Side-chain replacements in a minibinder against a DUF5615 domain-containing protein

The binder covered a surface of a bacterial DUF5615 domain-containing protein formed by a helix, a neighbouring strand, a short helical turn and adjoining loops. All structures and outcomes described here came from computational prediction, and none was measured in a laboratory.

Target sequence: MIRLYLDEDVPETIAMALRLRGYDVITVKEASKKGFTDLKQIQYAASEKRVLFTHNIADFCKIHSDCVNKGYEHSGIIVSKQLPIGVIVKALLRLLSSVNYGNIRNNVIWLSDWIKKEE

Starting binder, 87 residues: MLPKRAQPFVEKMKEAVKAGGGKMSGEEAAKIIVEAVLDELKRQGVKPSQVKMTVLNPKEPVDEEEAELRLEIAMASLKKKIKELRQ

The predicted pose of the binder on its target:
């Protein structure tokens, strides 16, 4: 089962909703990692085998590209614009039920690709 | 970073976004990304069947920044998959 690490810019209500569905989720605040750079955040997530979810799209896309260029691995990054919490939660549930850690690690996943057209 | 040879695809995205008033359809963005991926596979001598890679159509129109970021991520992912084939 995919384990998640939610970036500081993600509302805690999303973590609560995912936990109600049985997912193992922690936030930057809960891990006491506020103040970490984006690089340190993805490194911490990787040490815990947690997929990072963030609204900070451009910065984490750059981190992904830097990892590829330097030969570093990461635990996977899910990026999303800020959207209604219900839309984000539904899309995350579809994504997490459809893929495994091996498909997500070292990749950037766009949550918008998991949103149904009617939403 | 995108290689210089990917610039024609960046220009296609810029033209499509301009024609669409600041956004392009997800289908058109995905099409340009697939074209770039196939072009790089040909240059590398790799058959598409040797690489498991999916380019999804964004559900919503995308602006220039998102389109270019999606292209950059797809090309980085392709570079990694080709490296894995050669190990």
């Amino acid at each position: 089962m995919i384990r998640l690490y939610l970036d500081e810019d993600v509302p805690e209500t999303i973590a609560m909703a995912l936990r109600l569905r049985g997912y193992d989720v922690i936030t930057v605040k809960e891990a006491s990692k506020k103040g970490f750079t984006d690089l340190k955040q993805i490194q911490y997530a990787a040490s815990e085998k947690r997929v990072l979810f963030t609204h900070n799209i451009a910065d984490f896309c750059k981190i992904h590209s830097d990892c590829v260029n330097k030969g570093y691995e990461h635990s996977g990054i899910i990026v999303s614009k800020q959207l209604p919490i219900g839309v984000i939660v539904k899309a995350l549930l579809r994504l997490l039920s459809s893929v495994n850690y091996g498909n997500i690690r070292n990749n950037v996943i766009w949550l918008s690709d998991w949103i149904k057209k009617e939403e | 970073m995108l290689p210089k040879r990917a610039q024609p695809f960046v220009e296609k995205m810029k033209e499509a976004v301009k024609a669409g008033g600041g956004k392009m359809s997800g289908e058109e963005a995905a099409k340009i990304i697939v074209e770039a991926v196939l072009d790089e596979l040909k240059r590398q001598g790799v058959k598409p069947s040797q690489v498991k890679m999916t380019v999804l159509n964004p559900k919503e129109p995308v602006d220039e920044e998102e389109a270019e970021l999606r292209l950059e991520i797809a090309m980085a992912s392709l570079k990694k998959k080709i490296k894995e084939l050669r190990q």

The starting design met the target mainly through its third helix, with further contacts from the preceding loop. Each candidate was made from, and compared with, the best design so far, called the baseline. Replaced residues always belong to the binder.

Glycine in place of Glu65, in the third helix, was evaluated for its effect on binding, and the prediction was unfavorable. The glutamate had only grazed target Ala58, yet the variant could not be placed reliably on the target. Glycine's flexibility may have destabilized the helix.

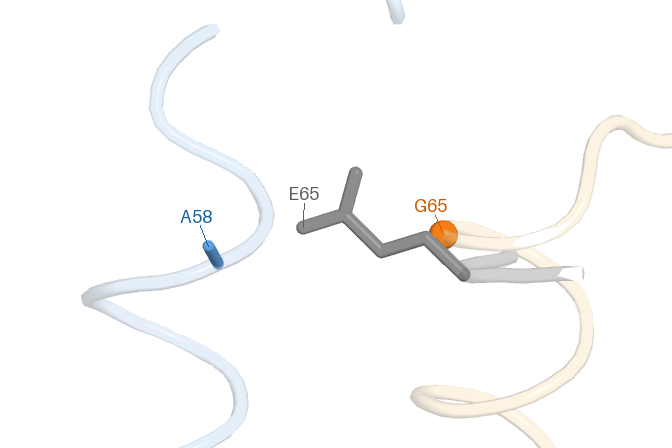
Glycine in place of Glu65 near target Ala58, with the old side chain gray, the new residue orange and target residues blue. Each close-up shows one of several predicted models, with close polar atoms joined by dashes; the discussion ignores those that don't recur across predictions.

In this binder, phenylalanine in place of Ile73 reduced predicted binding. The isoleucine, midway along the third helix, had rested against target Cys61, His64 and Val108. Phenylalanine left the binding arrangement uncertain, suggesting that its ring was too large for that space.

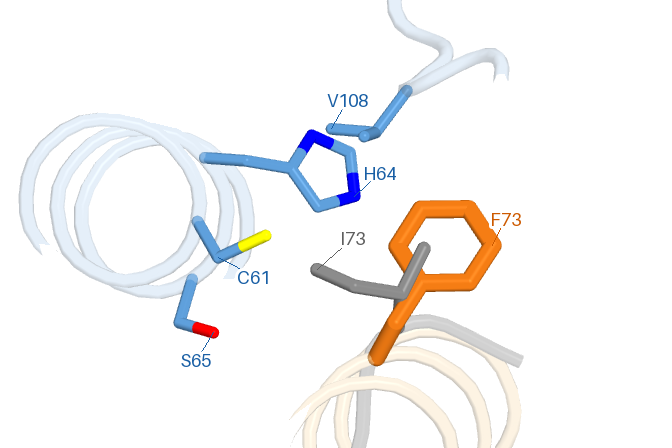
Phenylalanine in place of Ile73, with target Cys61, His64, Ser65 and Val108.

The candidate with leucine in place of Arg70 and threonine in place of Ile73 was predicted to bind worse. The arginine had lain against target Trp110, with a hydrogen bond to Ser112 and a salt bridge to Asp113. No dependable complex emerged, and the lost charge could not be separated from the added polarity at position 73.

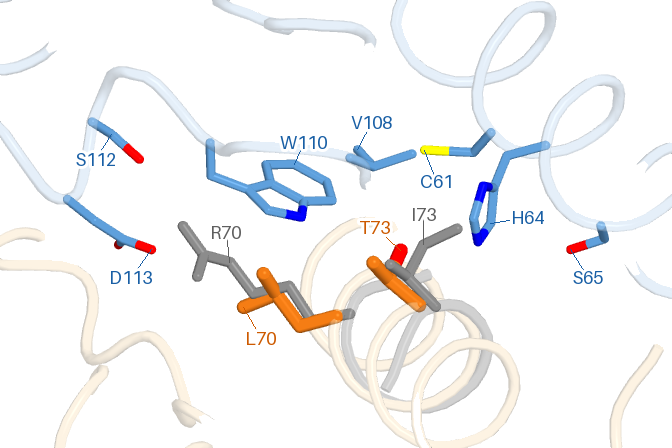
Leucine in place of Arg70 and threonine in place of Ile73, laid onto the earlier pose, with target Cys61, His64, Trp110 and Asp113.

According to the structural model, valine in place of Ile73 greatly increased binding. Valine kept the contacts with target Cys61, His64 and Val108. Binder Leu69 now reached target Cys61, binder Ala76 moved from target Val68 to Ser65, and binder Ser77 hydrogen-bonded to target His64. The smaller hydrophobic side chain probably let the helix seat more closely. This candidate became the baseline.

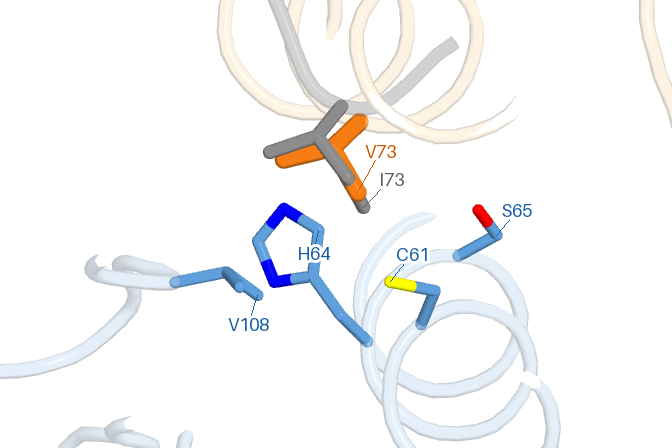
Valine in place of Ile73, with target Cys61, His64, Ser65 and Val108.

The computed verdict on phenylalanine in place of Leu69 was greatly reduced binding. Leucine had touched target Ala58, Cys61 and Trp110, and the ring added Ile57. Binder Asp63 gained a salt bridge to target Lys81, but binder Lys59 lost its hydrogen bond to the backbone of target Ile115. The added bulk may have displaced the binder.

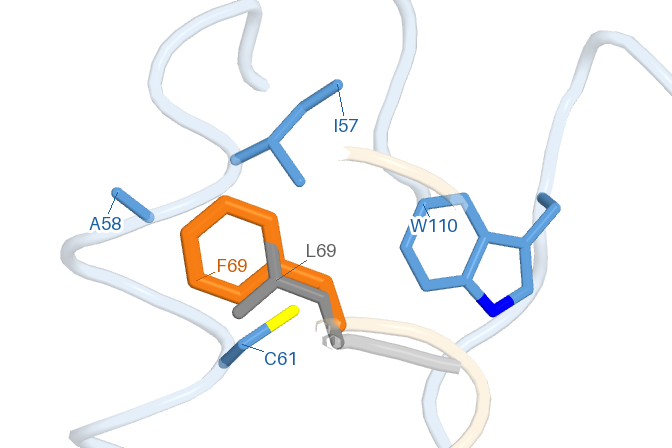
Phenylalanine in place of Leu69, with target Ile57, Ala58, Cys61 and Trp110.

Phenylalanine in place of Arg70 and serine in place of Lys79 were evaluated together, and the prediction was strongly unfavorable. The arginine had engaged target Trp110, Ser112 and Asp113, while the lysine, farther along the helix, had touched target Val68 and hydrogen-bonded to Asn69. The variant found no convincing position, and either loss could have been responsible.

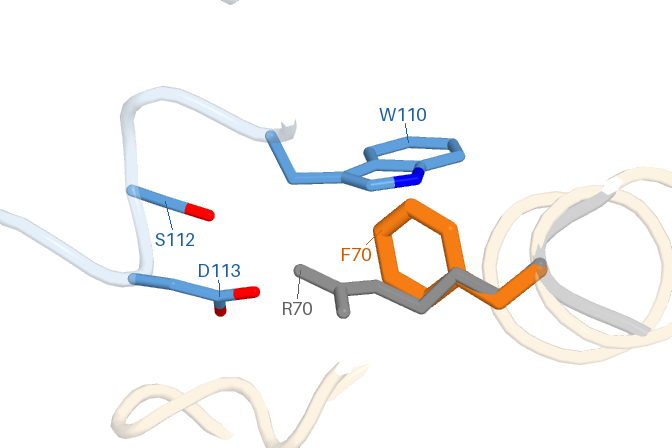
Phenylalanine in place of Arg70, laid onto the earlier pose, with target Trp110, Ser112 and Asp113.

Methionine in place of Leu69 reduced this binder's predicted binding. Like phenylalanine, it added target Ile57 to leucine's contacts, while the bond from binder Lys59 to target Ile115 disappeared. Longer reach apparently suited this site less well than leucine's compact, branched shape.

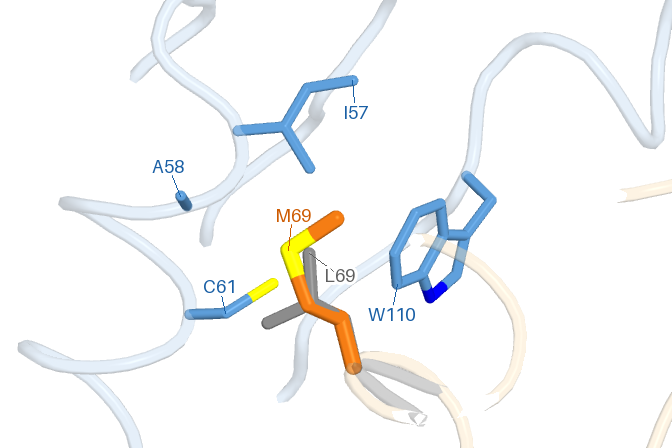
Methionine in place of Leu69, with target Ile57, Ala58, Cys61 and Trp110.

The candidate with proline in place of Glu65 and aspartate in place of Glu66 was expected to bind far worse. Proline made no lasting contact. Glu66 had formed a salt bridge with target Lys81 and leaned on Trp110, whereas the shorter aspartate merely brushed that ring, which now met binder Val73 instead of Leu69. Lost reach, proline's backbone constraints or both may have mattered.

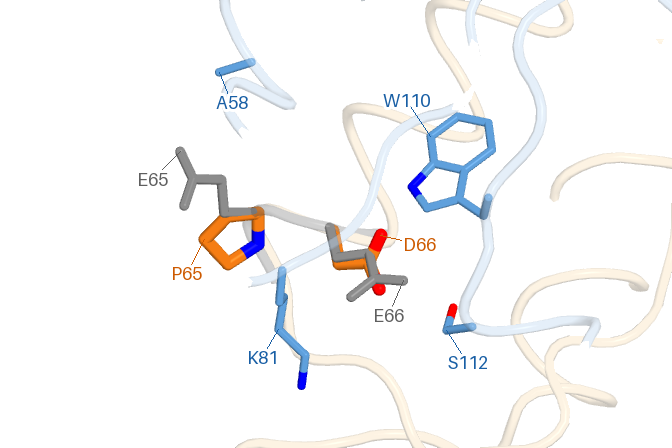
Proline in place of Glu65 and aspartate in place of Glu66, with target Ala58, Lys81, Trp110 and Ser112.

In the structural model, lysine in place of Glu66 with leucine in place of Lys79 sharply decreased binding. No reliable arrangement was found. The new lysine may have repelled target Lys81, and leucine could not supply the side-chain hydrogen bond to target Asn69, but neither effect was isolated.

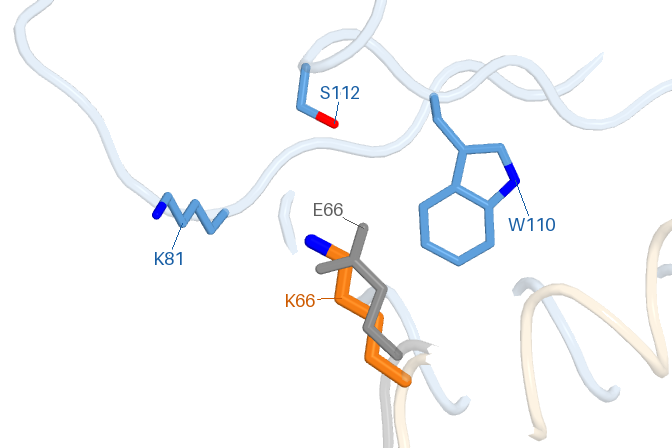
Lysine in place of Glu66, with target Lys81, Trp110 and Ser112.

The verdict on arginine in place of both Lys80 and Lys83 was improved predicted binding. Near the helix's end, Arg80 kept the contacts with target Val68 and Asn106 and added a hydrogen bond to the Tyr72 backbone. Arg83 preserved the bond to the target Val68 backbone, and binder Ala76 regained contact with that valine. Arginine's longer reach toward backbone oxygens plausibly helped, although neither replacement was tested alone. Both entered the baseline.

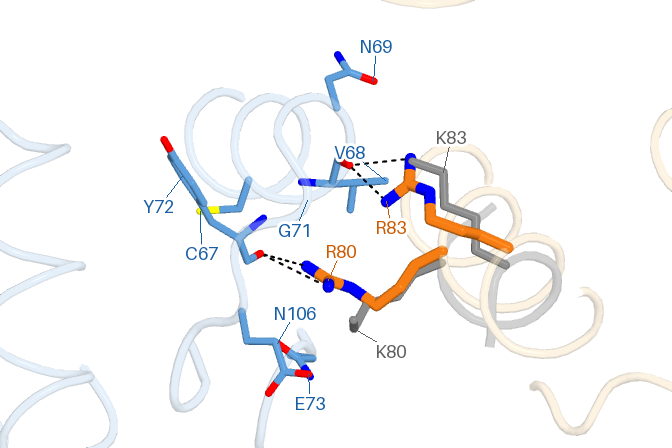
Arginine in place of Lys80 and Lys83, with target Val68, Tyr72 and Asn106.

Proline in place of Leu56 and glutamine in place of Ser77 were assessed together, and the prediction was neutral. In the loop, proline skimmed target Asp113 as leucine had. Glutamine kept serine's hydrogen bond to target His64 and added another to Asn107, with no net benefit evident. The baseline was retained.

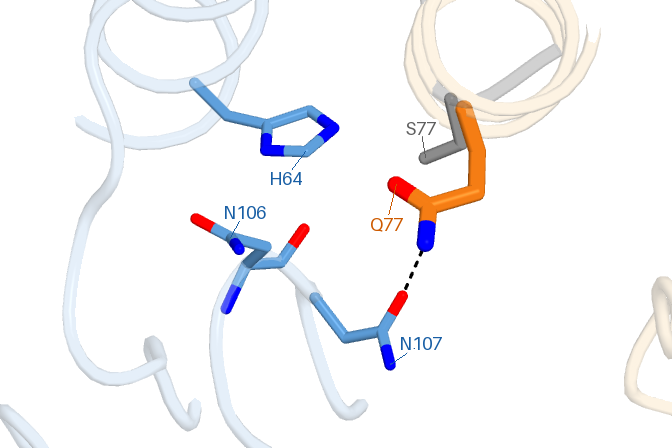
Glutamine in place of Ser77, with target His64, Asn106 and Asn107.

The candidate with glutamine in place of Glu66 and leucine in place of Val73 was predicted to bind much worse. Glutamine preserved contact with target Trp110, the glutamate's only partner in this baseline. Leucine added Trp110 to valine's contacts, but binder Ala76, Ser77 and Lys79 parted from target Ser65, His64 and Val68, respectively. The larger residue may have lifted the helix, though the charge lost at position 66 could also have contributed.

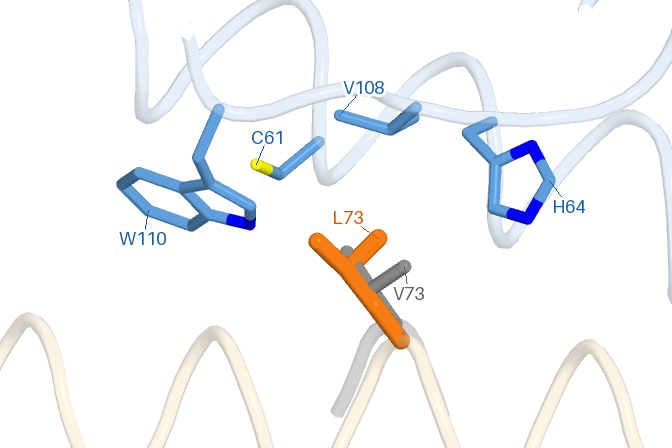
Leucine in place of Val73, with target Cys61, His64, Val108 and Trp110.

According to the model, glutamine in place of Met1 left binding essentially unaffected. The N-terminal methionine had lain against target Lys62 and Ser65, whereas glutamine touched Ser65 and hydrogen-bonded to it and to target Asp66. The exchange appeared roughly even and was not carried forward.

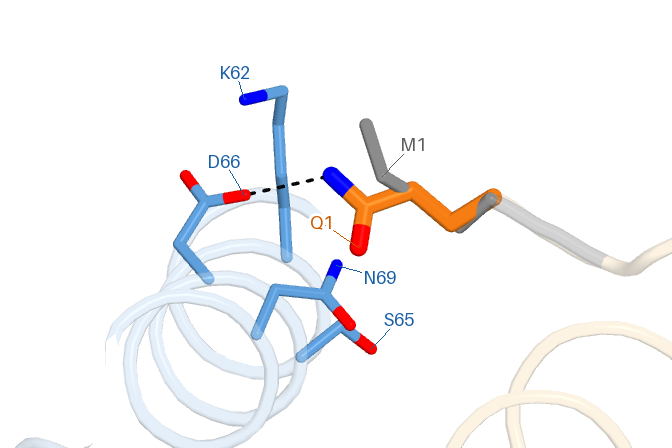
Glutamine in place of Met1, with target Lys62, Ser65, Asp66 and Asn69.

The computed verdict on methionine in place of Arg70 was much weaker binding. Methionine still lay against target Trp110 but could not form the salt bridge to Asp113. New contacts from binder loop residues Leu56, Asn57 and Lys59 did not compensate, suggesting that the positive charge mattered.

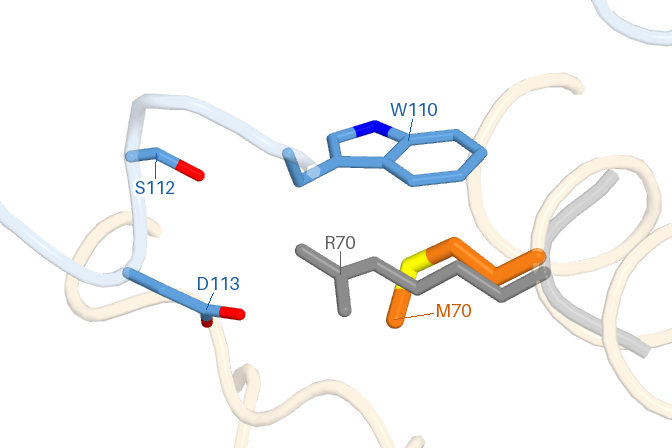
Methionine in place of Arg70, with target Trp110, Ser112 and Asp113.

Asparagine in place of Asp63 and glutamate in place of Arg70 were evaluated jointly, and the prediction was highly unfavorable. The loop aspartate had paired with target Lys81, and the arginine with target Asp113. With both salt bridges removed, the binder's placement became uncertain, perhaps aggravated by repulsion between the new glutamate and Asp113.

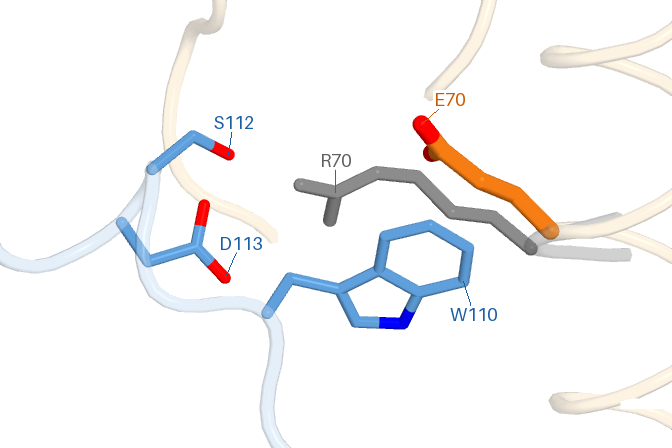
Glutamate in place of Arg70, with target Trp110, Ser112 and Asp113.

In this binder, leucine in place of Glu72 boosted predicted binding. The glutamate had scarcely reached target Ser65, whereas leucine settled against both Ser65 and Lys62. A nonpolar side chain probably covered the lysine's hydrocarbon stem better. This candidate became the baseline.

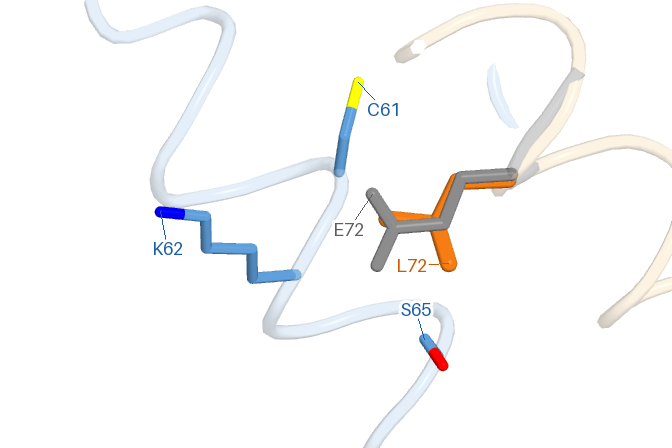
Leucine in place of Glu72, with target Cys61, Lys62 and Ser65.

The candidate with glutamate in place of Ser77 was expected to bind worse. The hydrogen bond to target His64 vanished, and glutamate found no stable partner. Binder Lys79 and Arg80 left target Val68, and Arg80 lost its bond to target Tyr72. This end of the helix seemed to loosen, outweighing new polar contacts from binder Lys59, Asp63 and Arg70.

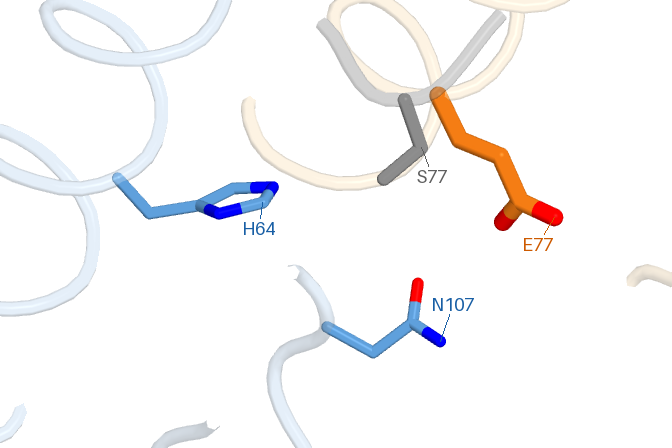
Glutamate in place of Ser77, with target His64 and Asn107.

According to the structural model, valine in place of Arg70 greatly decreased binding. Valine touched target Trp110, but target Asp113 lost both its salt bridge and its packing against binder Lys59. Binder Leu56 gained contact with target Trp110, and binder Glu66 paired with target Lys81. As with methionine, nonpolar contact apparently could not substitute for arginine's charge.

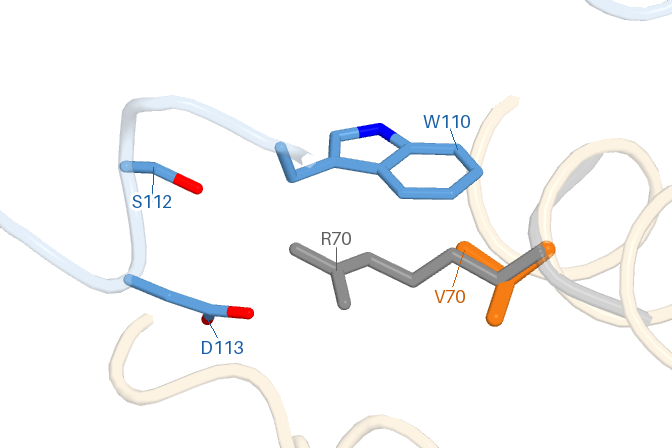
Valine in place of Arg70, with target Trp110, Ser112 and Asp113.

The best design overall carried leucine in place of Glu72, valine in place of Ile73, and arginine in place of Lys80 and Lys83. It was predicted to bind far better than the start, and its interface was modelled with confidence.

Final sequence: MLPKRAQPFVEKMKEAVKAGGGKMSGEEAAKIIVEAVLDELKRQGVKPSQVKMTVLNPKEPVDEEEAELRLLVAMASLKRKIRELRQ

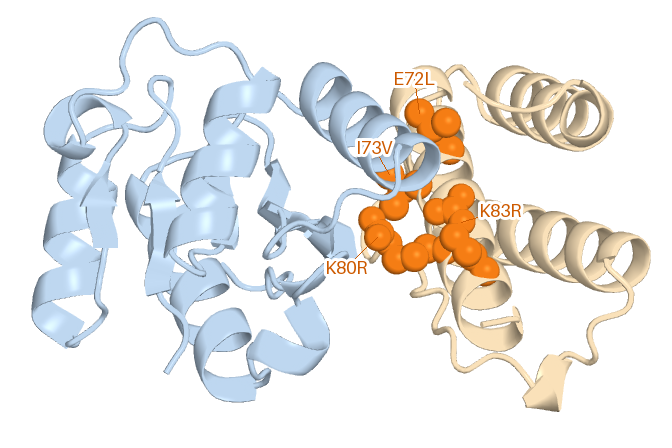
The final complex, with the target pale blue, the binder pale orange and the side chains that differ from the start as orange spheres.

The predictions favored a binder helix with a closely fitted hydrophobic centre: leucine at 69 against target Ala58 and Cys61, leucine at 72 against target Lys62 and Ser65, and a small valine at 73 against target Cys61, His64 and Val108. Around it they favored arginine at 70, spanning target Trp110 and Asp113, and an uncharged hydrogen-bonding residue at 77 for target His64. Arginines at 80 and 83 were preferred as a pair, reaching the target backbone at Tyr72 and Val68. The predictions disfavored larger residues at 69 or 73, loss of the positive charge at 70, glycine at 65 and glutamate at 77. Candidates that replaced Glu66 or Lys79 also fared poorly, although those positions were only ever changed alongside another.